# Nanobody design against an SseB family protein

The site on this SseB family protein from a Gammaproteobacteria bacterium posed a problem of mixed chemistry. Aliphatic and aromatic side chains lay among amides, charged groups and backbone atoms, spread over strands, loops and a helical stretch. A binder had to cover nonpolar surface without leaving nearby polar groups short of partners.

Target sequence: MSTENSIDLNELLNQAHQGELEVDAFMSQFLQTQIFMPVTDPKDSDDSAPIGFQKSDKAVPLTLDTGEGFQVMILFSDPQQSKAFLQGFPEYTGGFIAEVPWMLERLGEGMGFSLNPNNENGIDFDPETVRQLLTLHQKQSQQS

Starting nanobody (VHH), 112 residues: EVQLVESGGGLVQAGGSLRLSCVASGIDISKSLFAWYRQPPGNERDWVATILRGFTKYADSVKGRFTVSRDNAKNTLYLQMNSLEPEDTATYYCWDNEYDIWGQGTLVTVSS

Here is the predicted structure of the unmutated complex.
């Protein structure tokens, strides 16, 4: 039984992967979803308790270099999707669920992100696509 | 059958360079996450570098000195090691995330 009109990100990604969803519709719905963000603790913080699984703007997200002059933040549709992948990054023992717009505002300038990078339904977002998402989010916020 | 085989290790003087290879069989290296690890004598295995498609990340201790790459036509991963230091002495392993398998390792010895 569906509990409400919430959007299931895994289903959304599967629809996009199979070509069943227009790009504009995907982006609009994606902005209403949540993602899992793997993190590690900041270095040199004298007052830091481990971040663990609580949402925090002090957390250090997992980023990879693309070889194209920008980095991507690594994200997952849910924590289960991340487990095998994070075996390759033992420092990244923490993580939390965050709203997509919250995550977008925390990306560094000129960054992209990679969602479900080790799964066929995964999508890479370059910095231009991130800018498009932010613009769409601003429009949706102005119309509410 | 899925297999990883490292080669290219050896003895090198400090400041020198080596290129390690990891030949994959039964795995499409273009899609999987791969990593290089190293195990210094008498110590635990440490993460060195990761590659996923064209995405990379390096341990702080090797950043700027080591470069990971791949050749899809040869189904081979590389670790180019420059400006080697005695602390880089270790057995180097490649690892595949999809199958959770390791190669046999290749020994790198950096003399002062």
């Amino acid at each position: 039984m569906s509990t409400e009109n919430s959007i299931d990100l895994n289903e959304l990604l599967n629809q996009a992967h199979q070509g069943e969803l227009e790009v504009d519709a995907f982006m609009s719905q994606f902005l209403q979803t949540q993602i899992f963000m793997p993190v590690t603790d900041p270095k040199d913080s004298d007052d830091s308790a481990p971040i663990g699984f609580q949402k925090s703007d002090k957390a250090v997200p997992l980023t990879l270099d693309t070889g194209e002059g920008f980095q991507v933040m690594i994200l997952f549709s849910d924590p289960q999707q991340s487990k095998a992948f994070l075996q390759g990054f033992p420092e990244y023992t923490g993580g939390f669920i965050a709203e997509v717009p919250w995550m977008l505002e925390r990306l560094g300038e000129g960054m992209g992100f990679s969602l479900n990078p080790n799964n066929e339904n995964g999508i890479d977002f370059d910095p231009e696509t991130v800018r498009q998402l932010l613009t769409l989010h601003q429009k949706q916020s102005q119309q509410s | 059958e899925v297999q990883l085989v490292e080669s290219g290790g050896g003895l090198v003087q400090a400041g020198g360079s080596l290129r390690l290879s990891c030949v994959a069989s039964g795995i499409d290296i273009s899609k999987s996450l791969f990593a290089w690890y190293r195990q210094p004598p008498g110590n635990e295995r440490d993460w060195v570098a990761t590659i996923l498609r064209g995405f990379t990340k390096y341990a702080d201790s090797v950043k700027g000195r080591f470069t990971v790459s791949r050749d899809n036509a040869k189904n081979t991963l590389y670790l180019q090691m420059n400006s080697l230091e005695p602390e880089d002495t270790a057995t180097y392993y490649c690892w595949d995330n999809e199958y959770d398998i390791w190669g046999q390792g290749t020994l790198v010895t950096v003399s002062s």

All structures were computer models, and the effects on binding were predicted by evaluating those models rather than measured. Residues were numbered sequentially along each chain, not by an antibody scheme. Each mutant was made from the best design so far, the current lead, and compared with it. The starting design served as the first lead, although the models could not place it reliably on the target.

Mutant 1. Our calculations indicated that changing binder Phe55 to Val, in CDR2, disfavored complex formation. The substitution replaced an aromatic ring with a short, branched side chain. Neither version had a dependable binding pose, so no contact could account for the difference, and Phe55 was kept.

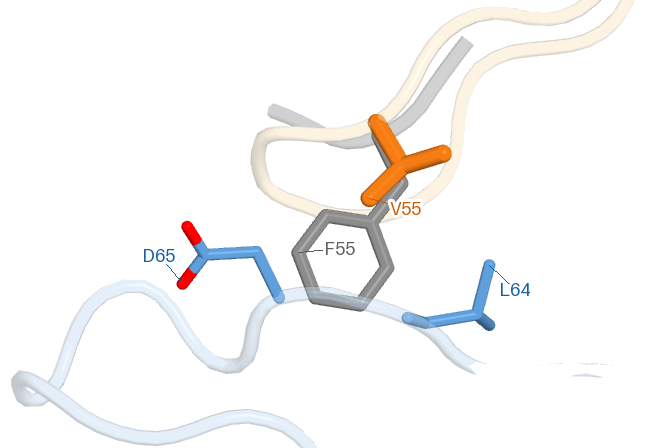
Phe55 to Val near target Leu64 and Asp65, with the old binder laid onto the new pose and, as in all close-ups, the old side chain gray, the new one orange and target residues blue. Only one of the repeated predictions is pictured each time, with dashes for its possible hydrogen bonds; only those that persist from model to model count as bonds in the text.

Mutant 2. With binder Leu33 to Lys in CDR1 and Asn97 to Lys in CDR3, predicted affinity was reduced. Two positive charges replaced a hydrophobic side chain and a neutral amide. The placement on the target remained uncertain, and neither substitution could be blamed individually. Both were dropped.

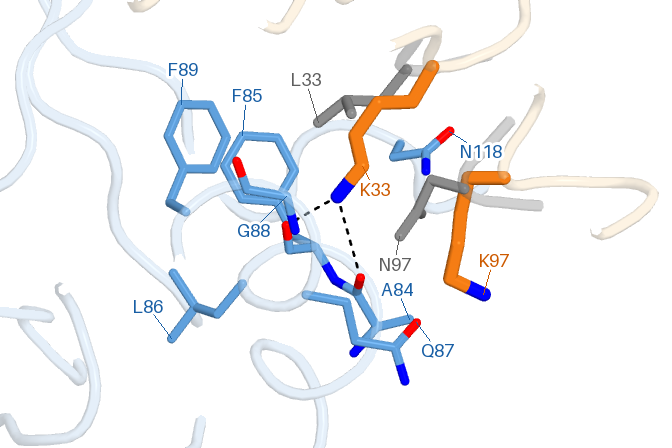
Leu33 to Lys and Asn97 to Lys, with target Ala84 through Phe89 and Asn118.

Mutant 3. Binder Ser32 to His in CDR1, together with Gly54 to Leu in CDR2, gave a modelled interface that was likely worse than that of the current lead. Both substitutions added bulk at small residues, but without a settled pose there was no evidence of a particular clash. The lead was unchanged.

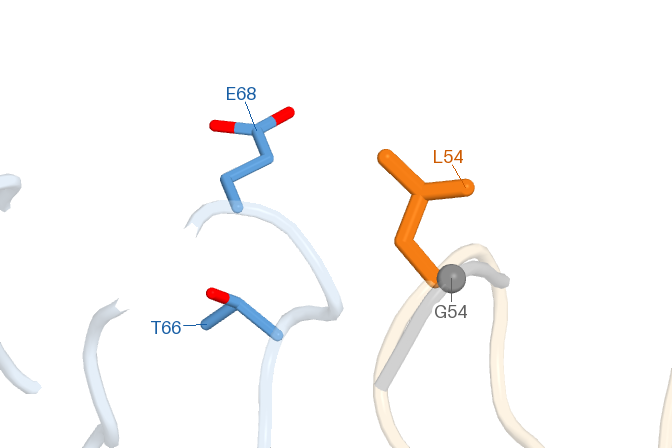
Gly54 to Leu, with target Thr66 and Glu68.

Mutant 4. Changing binder Lys57 to Ser, in CDR2, was calculated to disfavor the complex. Serine lacked both the charge and the long hydrocarbon stem of lysine. The models again offered no trustworthy contacts to show which mattered, and Lys57 stayed.

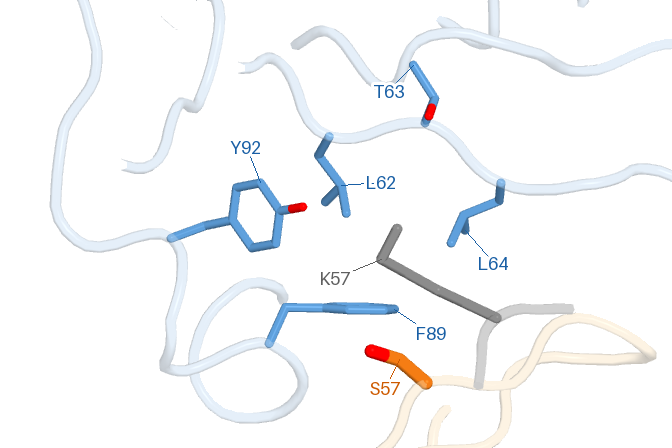
Lys57 to Ser, with target Leu62, Thr63, Leu64, Phe89 and Tyr92.

Mutant 5. Predicted affinity fell after binder Gly54 to Val, in CDR2. Valine allows fewer backbone conformations than glycine, which might have hindered the loop, but this was conjecture because the binder still had no defined position. The starting design remained the lead.

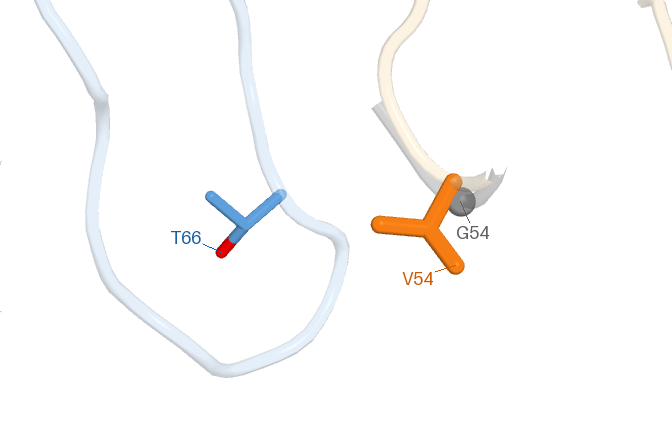
Gly54 to Val, with target Thr66.

Mutant 6. Binder Ser32 to Ala in CDR1, combined with Asp100 to Gln in CDR3, produced an interface predicted to be far better than that of the current lead. A credible pose emerged, in which Gln100 formed a hydrogen bond with target Gln87 and Ala32 had no consistent contact with the target. Replacing a carboxylate with a longer, neutral amide plausibly suited this polar spot, since glutamine can both donate and accept hydrogen bonds. Ala32 could also have acted indirectly through CDR1, and the two effects were not separated. Both substitutions were carried forward in the new lead.

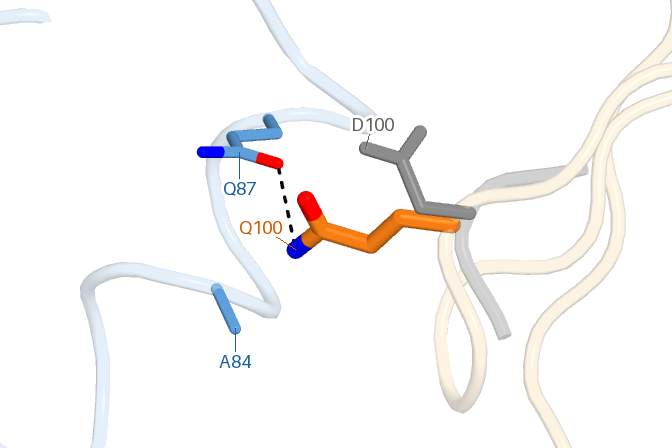
Asp100 to Gln, with target Ala84 and Gln87.

Mutant 7. The calculations indicated that binder Arg53 to Ile, in CDR2, strongly disfavored complex formation. In the lead, Arg53 made a salt bridge with target Asp124 and a hydrogen bond to the backbone of target Pro117. Isoleucine could supply neither, and the mutant lost its defined pose. This suggested that the arginine helped anchor the binder, and it was retained.

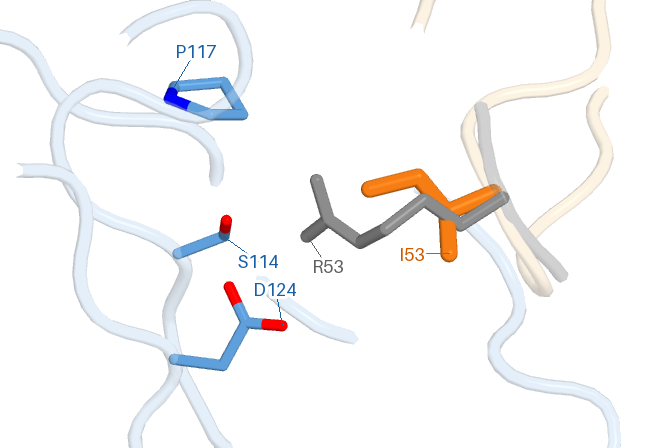
Arg53 to Ile, with the mutant laid onto the earlier design's pose beside target Ser114, Pro117 and Asp124.

Mutant 8. After binder Arg53 to Tyr, expected affinity was sharply reduced. Tyrosine offered size and a hydroxyl able to donate a hydrogen bond, yet the pose again became uncertain. Taken with the isoleucine result, this implied that the pairing with target Asp124 and Pro117 depended on arginine's positive charge or its multiple donors. Arg53 stayed in the lead.

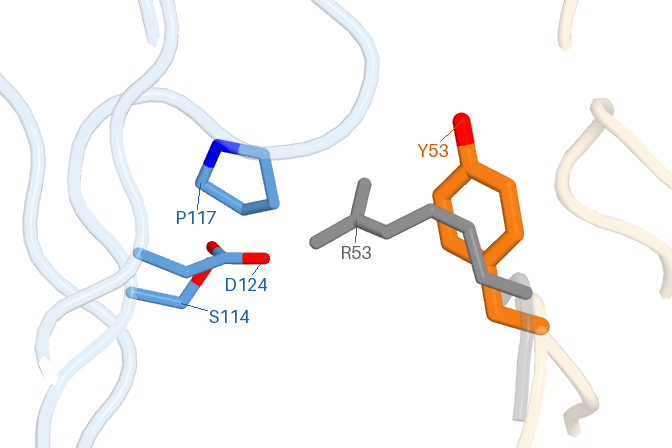
Arg53 to Tyr, with target Ser114, Pro117 and Asp124.

Mutant 9. Binder Trp95 to Leu and Asn97 to Met, both in CDR3, gave a modelled interface far worse than that of the current lead. Trp95 had rested against target Gln87 and Gly88, while Asn97 had hydrogen-bonded to target Asn118 and the backbone of Ala84. The mutant could no longer be placed with confidence. Losing the broad indole face, the amide's hydrogen bonds or both could have been responsible, and neither substitution was kept.

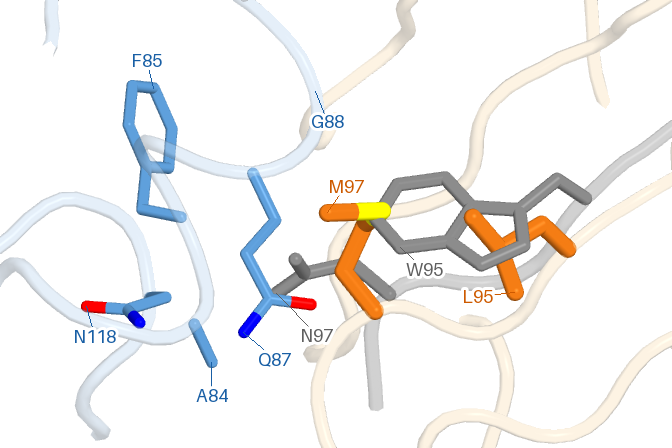
Trp95 to Leu and Asn97 to Met, with target Ala84, Phe85, Gln87, Gly88 and Asn118.

Mutant 10. Changing binder Phe55 to Met was calculated to favor the complex. Phenylalanine had contacted target Leu64, Thr66, Val72 and Asp124, whereas methionine touched only Leu64 and Thr66. Elsewhere, the binder's framework residues Tyr37 and Trp47 gained packing against target Pro90, and Trp47 gained a hydrogen bond to the backbone of target Gly88. The slimmer, more flexible side chain may have let the whole nanobody seat better, so that the benefit appeared away from the substitution. This mutant became the lead.

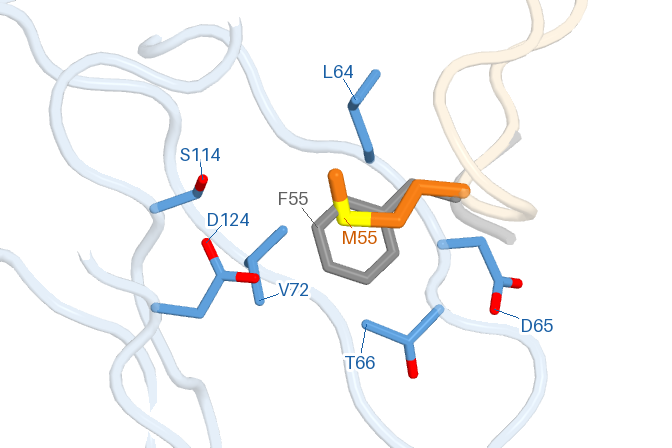
Phe55 to Met, with target Leu64, Asp65, Thr66, Val72, Ser114 and Asp124.

Mutant 11. Predicted affinity dropped steeply after binder Asn97 to Arg. The hydrogen bonds to target Asn118 and the Ala84 backbone gave way to simple packing against Ala84, and binder Leu33 lost contact with target Phe89. In this lead, the longer side chain apparently could not reproduce the amide's geometry and may have shifted the neighboring CDR1. The substitution was not adopted.

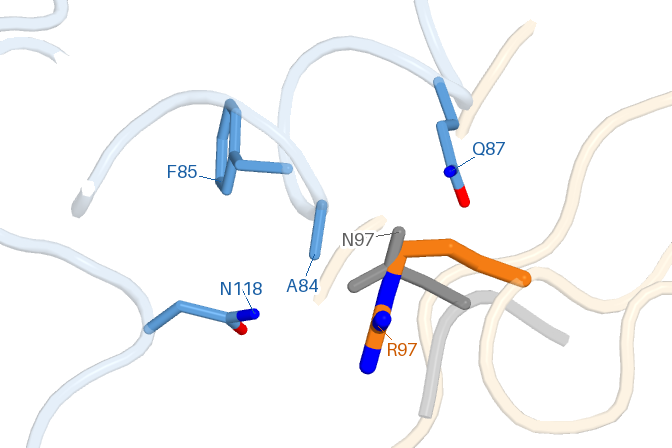
Asn97 to Arg, with target Ala84, Phe85, Gln87 and Asn118.

Mutant 12. For binder Met55 to Leu, the computed interface was much worse than that of the current lead. Leucine kept the contacts with target Leu64 and Thr66 and added Val72, while binder Asn97 lost its hydrogen bond to target Asn118. These changes did not readily explain so large a penalty. Since valine and phenylalanine had also lost their comparisons at this position, an unbranched, adaptable chain may have mattered more than hydrophobicity alone. Met55 was retained.

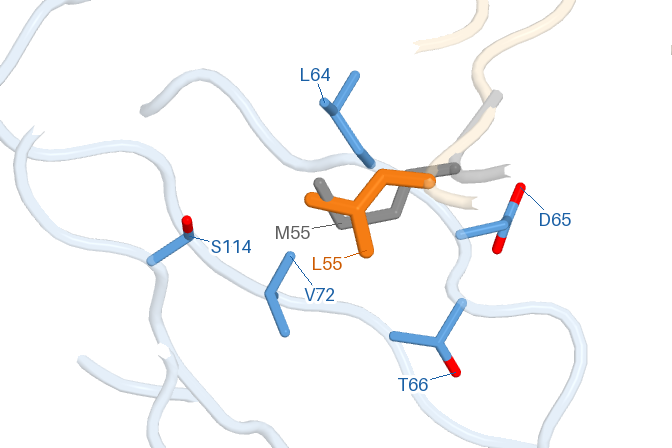
Met55 to Leu, with target Leu64, Asp65, Thr66, Val72 and Ser114.

Mutant 13. Our calculations indicated that binder Leu52 to Val, in CDR2, favored complex formation. The shorter side chain still met target Phe85 but no longer reached Pro117. Other contacts also disappeared: binder Leu33 with target Phe89, and the hydrogen bonds from binder Tyr37 to the target Gln87 backbone and from binder Asn97 to target Asn118. Relief of crowding near Phe85 was possible, but the contacts themselves did not explain the gain. Val52 was carried forward in the new lead.

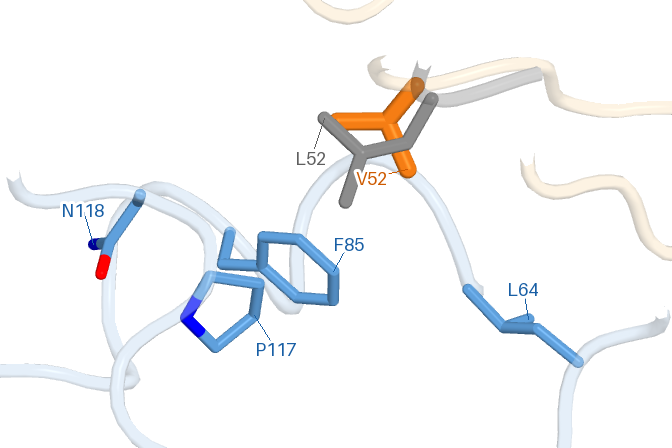
Leu52 to Val, with target Leu64, Phe85, Pro117 and Asn118.

Mutant 14. With binder Leu33 to Gly and Asn97 to Tyr, expected affinity was greatly reduced. Leu33 had covered target Phe85 and Gly88, and Asn97 had retained its hydrogen bond to the target Ala84 backbone. The mutant had no reliable pose. Glycine removed a hydrophobic side chain while tyrosine introduced a bulky ring, and either could have disrupted the fit along this helical stretch. Both were discarded.

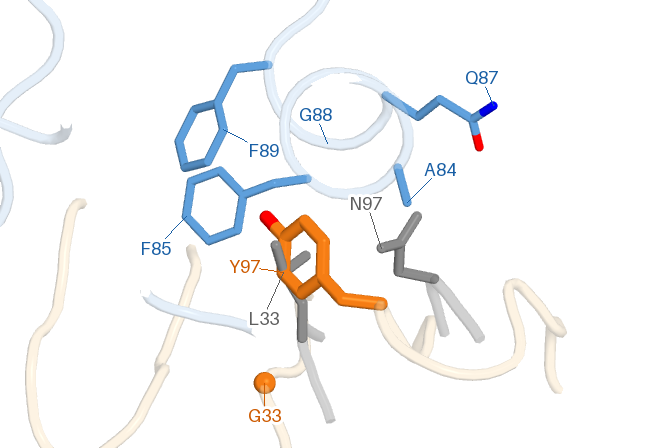
Leu33 to Gly and Asn97 to Tyr, with target Ala84, Phe85, Gln87, Gly88 and Phe89.

Mutant 15. Binder Thr56 to Val, in CDR2, gave a modelled interface about equal to that of the current lead. Both residues made the same backbone-to-backbone hydrogen bond with target Asp65. Exchanging a hydroxyl for a methyl probably mattered little because the shape was preserved and the contact belonged to the main chain. The lead kept Thr56.

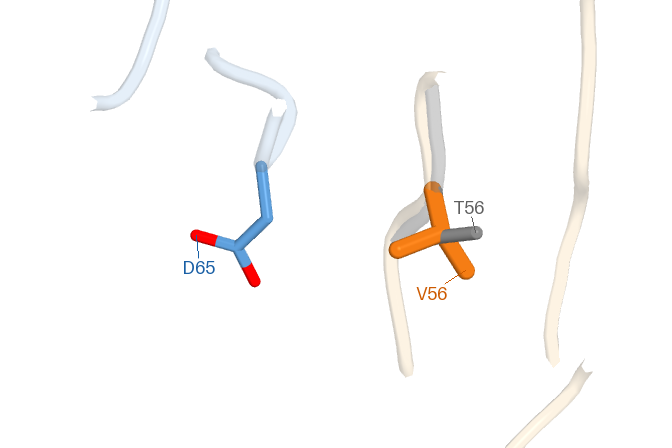
Thr56 to Val, with target Asp65.

Mutant 16. Binder Phe34 to Met in CDR1, Gly54 to Lys in CDR2 and Asn97 to Arg in CDR3 were together calculated to favor the complex. Position 34 made no persistent target contact before or after. Lys54 only grazed target Asp65 and Thr66, as glycine had, and also brushed Gly67. Arg97 traded the hydrogen bond to the target Ala84 backbone for packing against Ala84 and Gln87, and binder Met55 gained contact with target Ile74. Arg97 alone had been strongly unfavorable in the predictions for mutant 11, so its tolerance here probably depended on the accompanying substitutions or on Val52, whose lead had already lost the bond to target Asn118. No single substitution could be credited, and all three were kept.

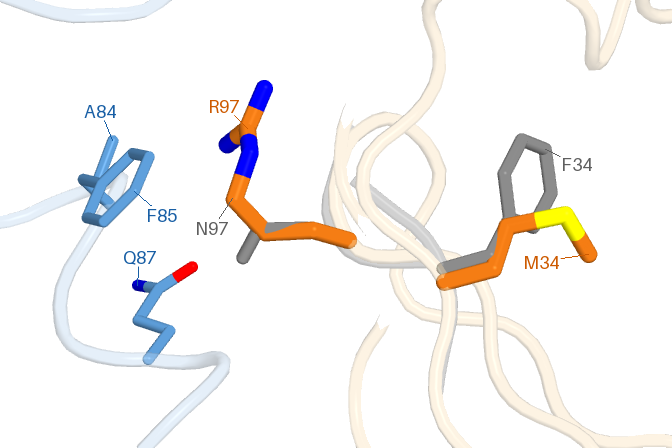
Phe34 to Met and Asn97 to Arg, with target Ala84, Phe85 and Gln87.

Mutant 16 was the best design overall, with a confidently modelled interface and a predicted ranking far above the start. It carried Ser32 to Ala, Phe34 to Met, Leu52 to Val, Gly54 to Lys, Phe55 to Met, Asn97 to Arg and Asp100 to Gln.

Final sequence: EVQLVESGGGLVQAGGSLRLSCVASGIDISKALMAWYRQPPGNERDWVATIVRKMTKYADSVKGRFTVSRDNAKNTLYLQMNSLEPEDTATYYCWDREYQIWGQGTLVTVSS

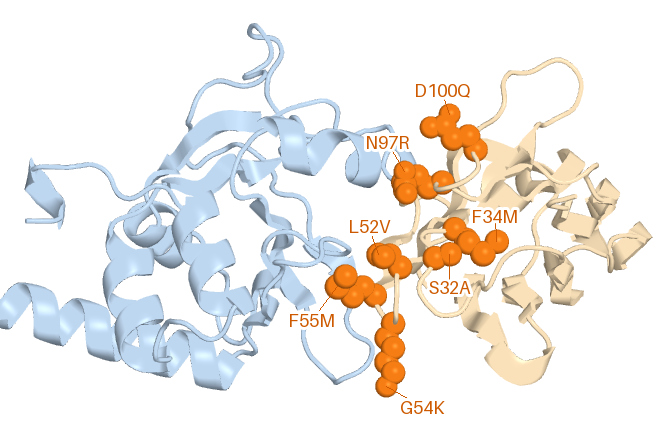
The whole final complex, with the target pale blue, the binder pale orange and side chains that differ from the start as orange spheres.

For this target, the predictions favored a CDR2 that combined a charged anchor with compact or flexible hydrophobic residues. Binder Arg53 paired with target Asp124, Met55 lay against target Leu64 and Ile74, and Val52 met target Phe85. Position 56 bonded through its backbone to target Asp65 and accepted either threonine or valine. The long side chain of binder Lys57 lay along target Leu62, Leu64 and Phe89 and hydrogen-bonded to the Thr63 backbone.

Around the target's helical stretch, the favored design placed hydrophobic Leu33 on Phe85 and Gly88, aromatic Trp95 on Gln87 and Gly88, and the neutral amide of Gln100 against Gln87. Binder Thr50 bonded to the target Gly88 backbone and packed against Gly88 and Phe89. The framework also contributed, with binder Tyr37 and Trp47 on target Pro90 and binder Asp60 in a salt bridge with target Lys43, although these residues and Thr50 were never varied.

The predictions argued against uncharged replacements for Arg53, branched side chains at position 55 and, less certainly, shortening Lys57 or placing valine at 54. Replacing Leu33 or Trp95 was unfavorable too, but was tried only alongside changes at 97. That position depended on its context: the models preferred asparagine in the single comparison and accepted arginine only in the combination that also carried Met34, Val52 and Lys54.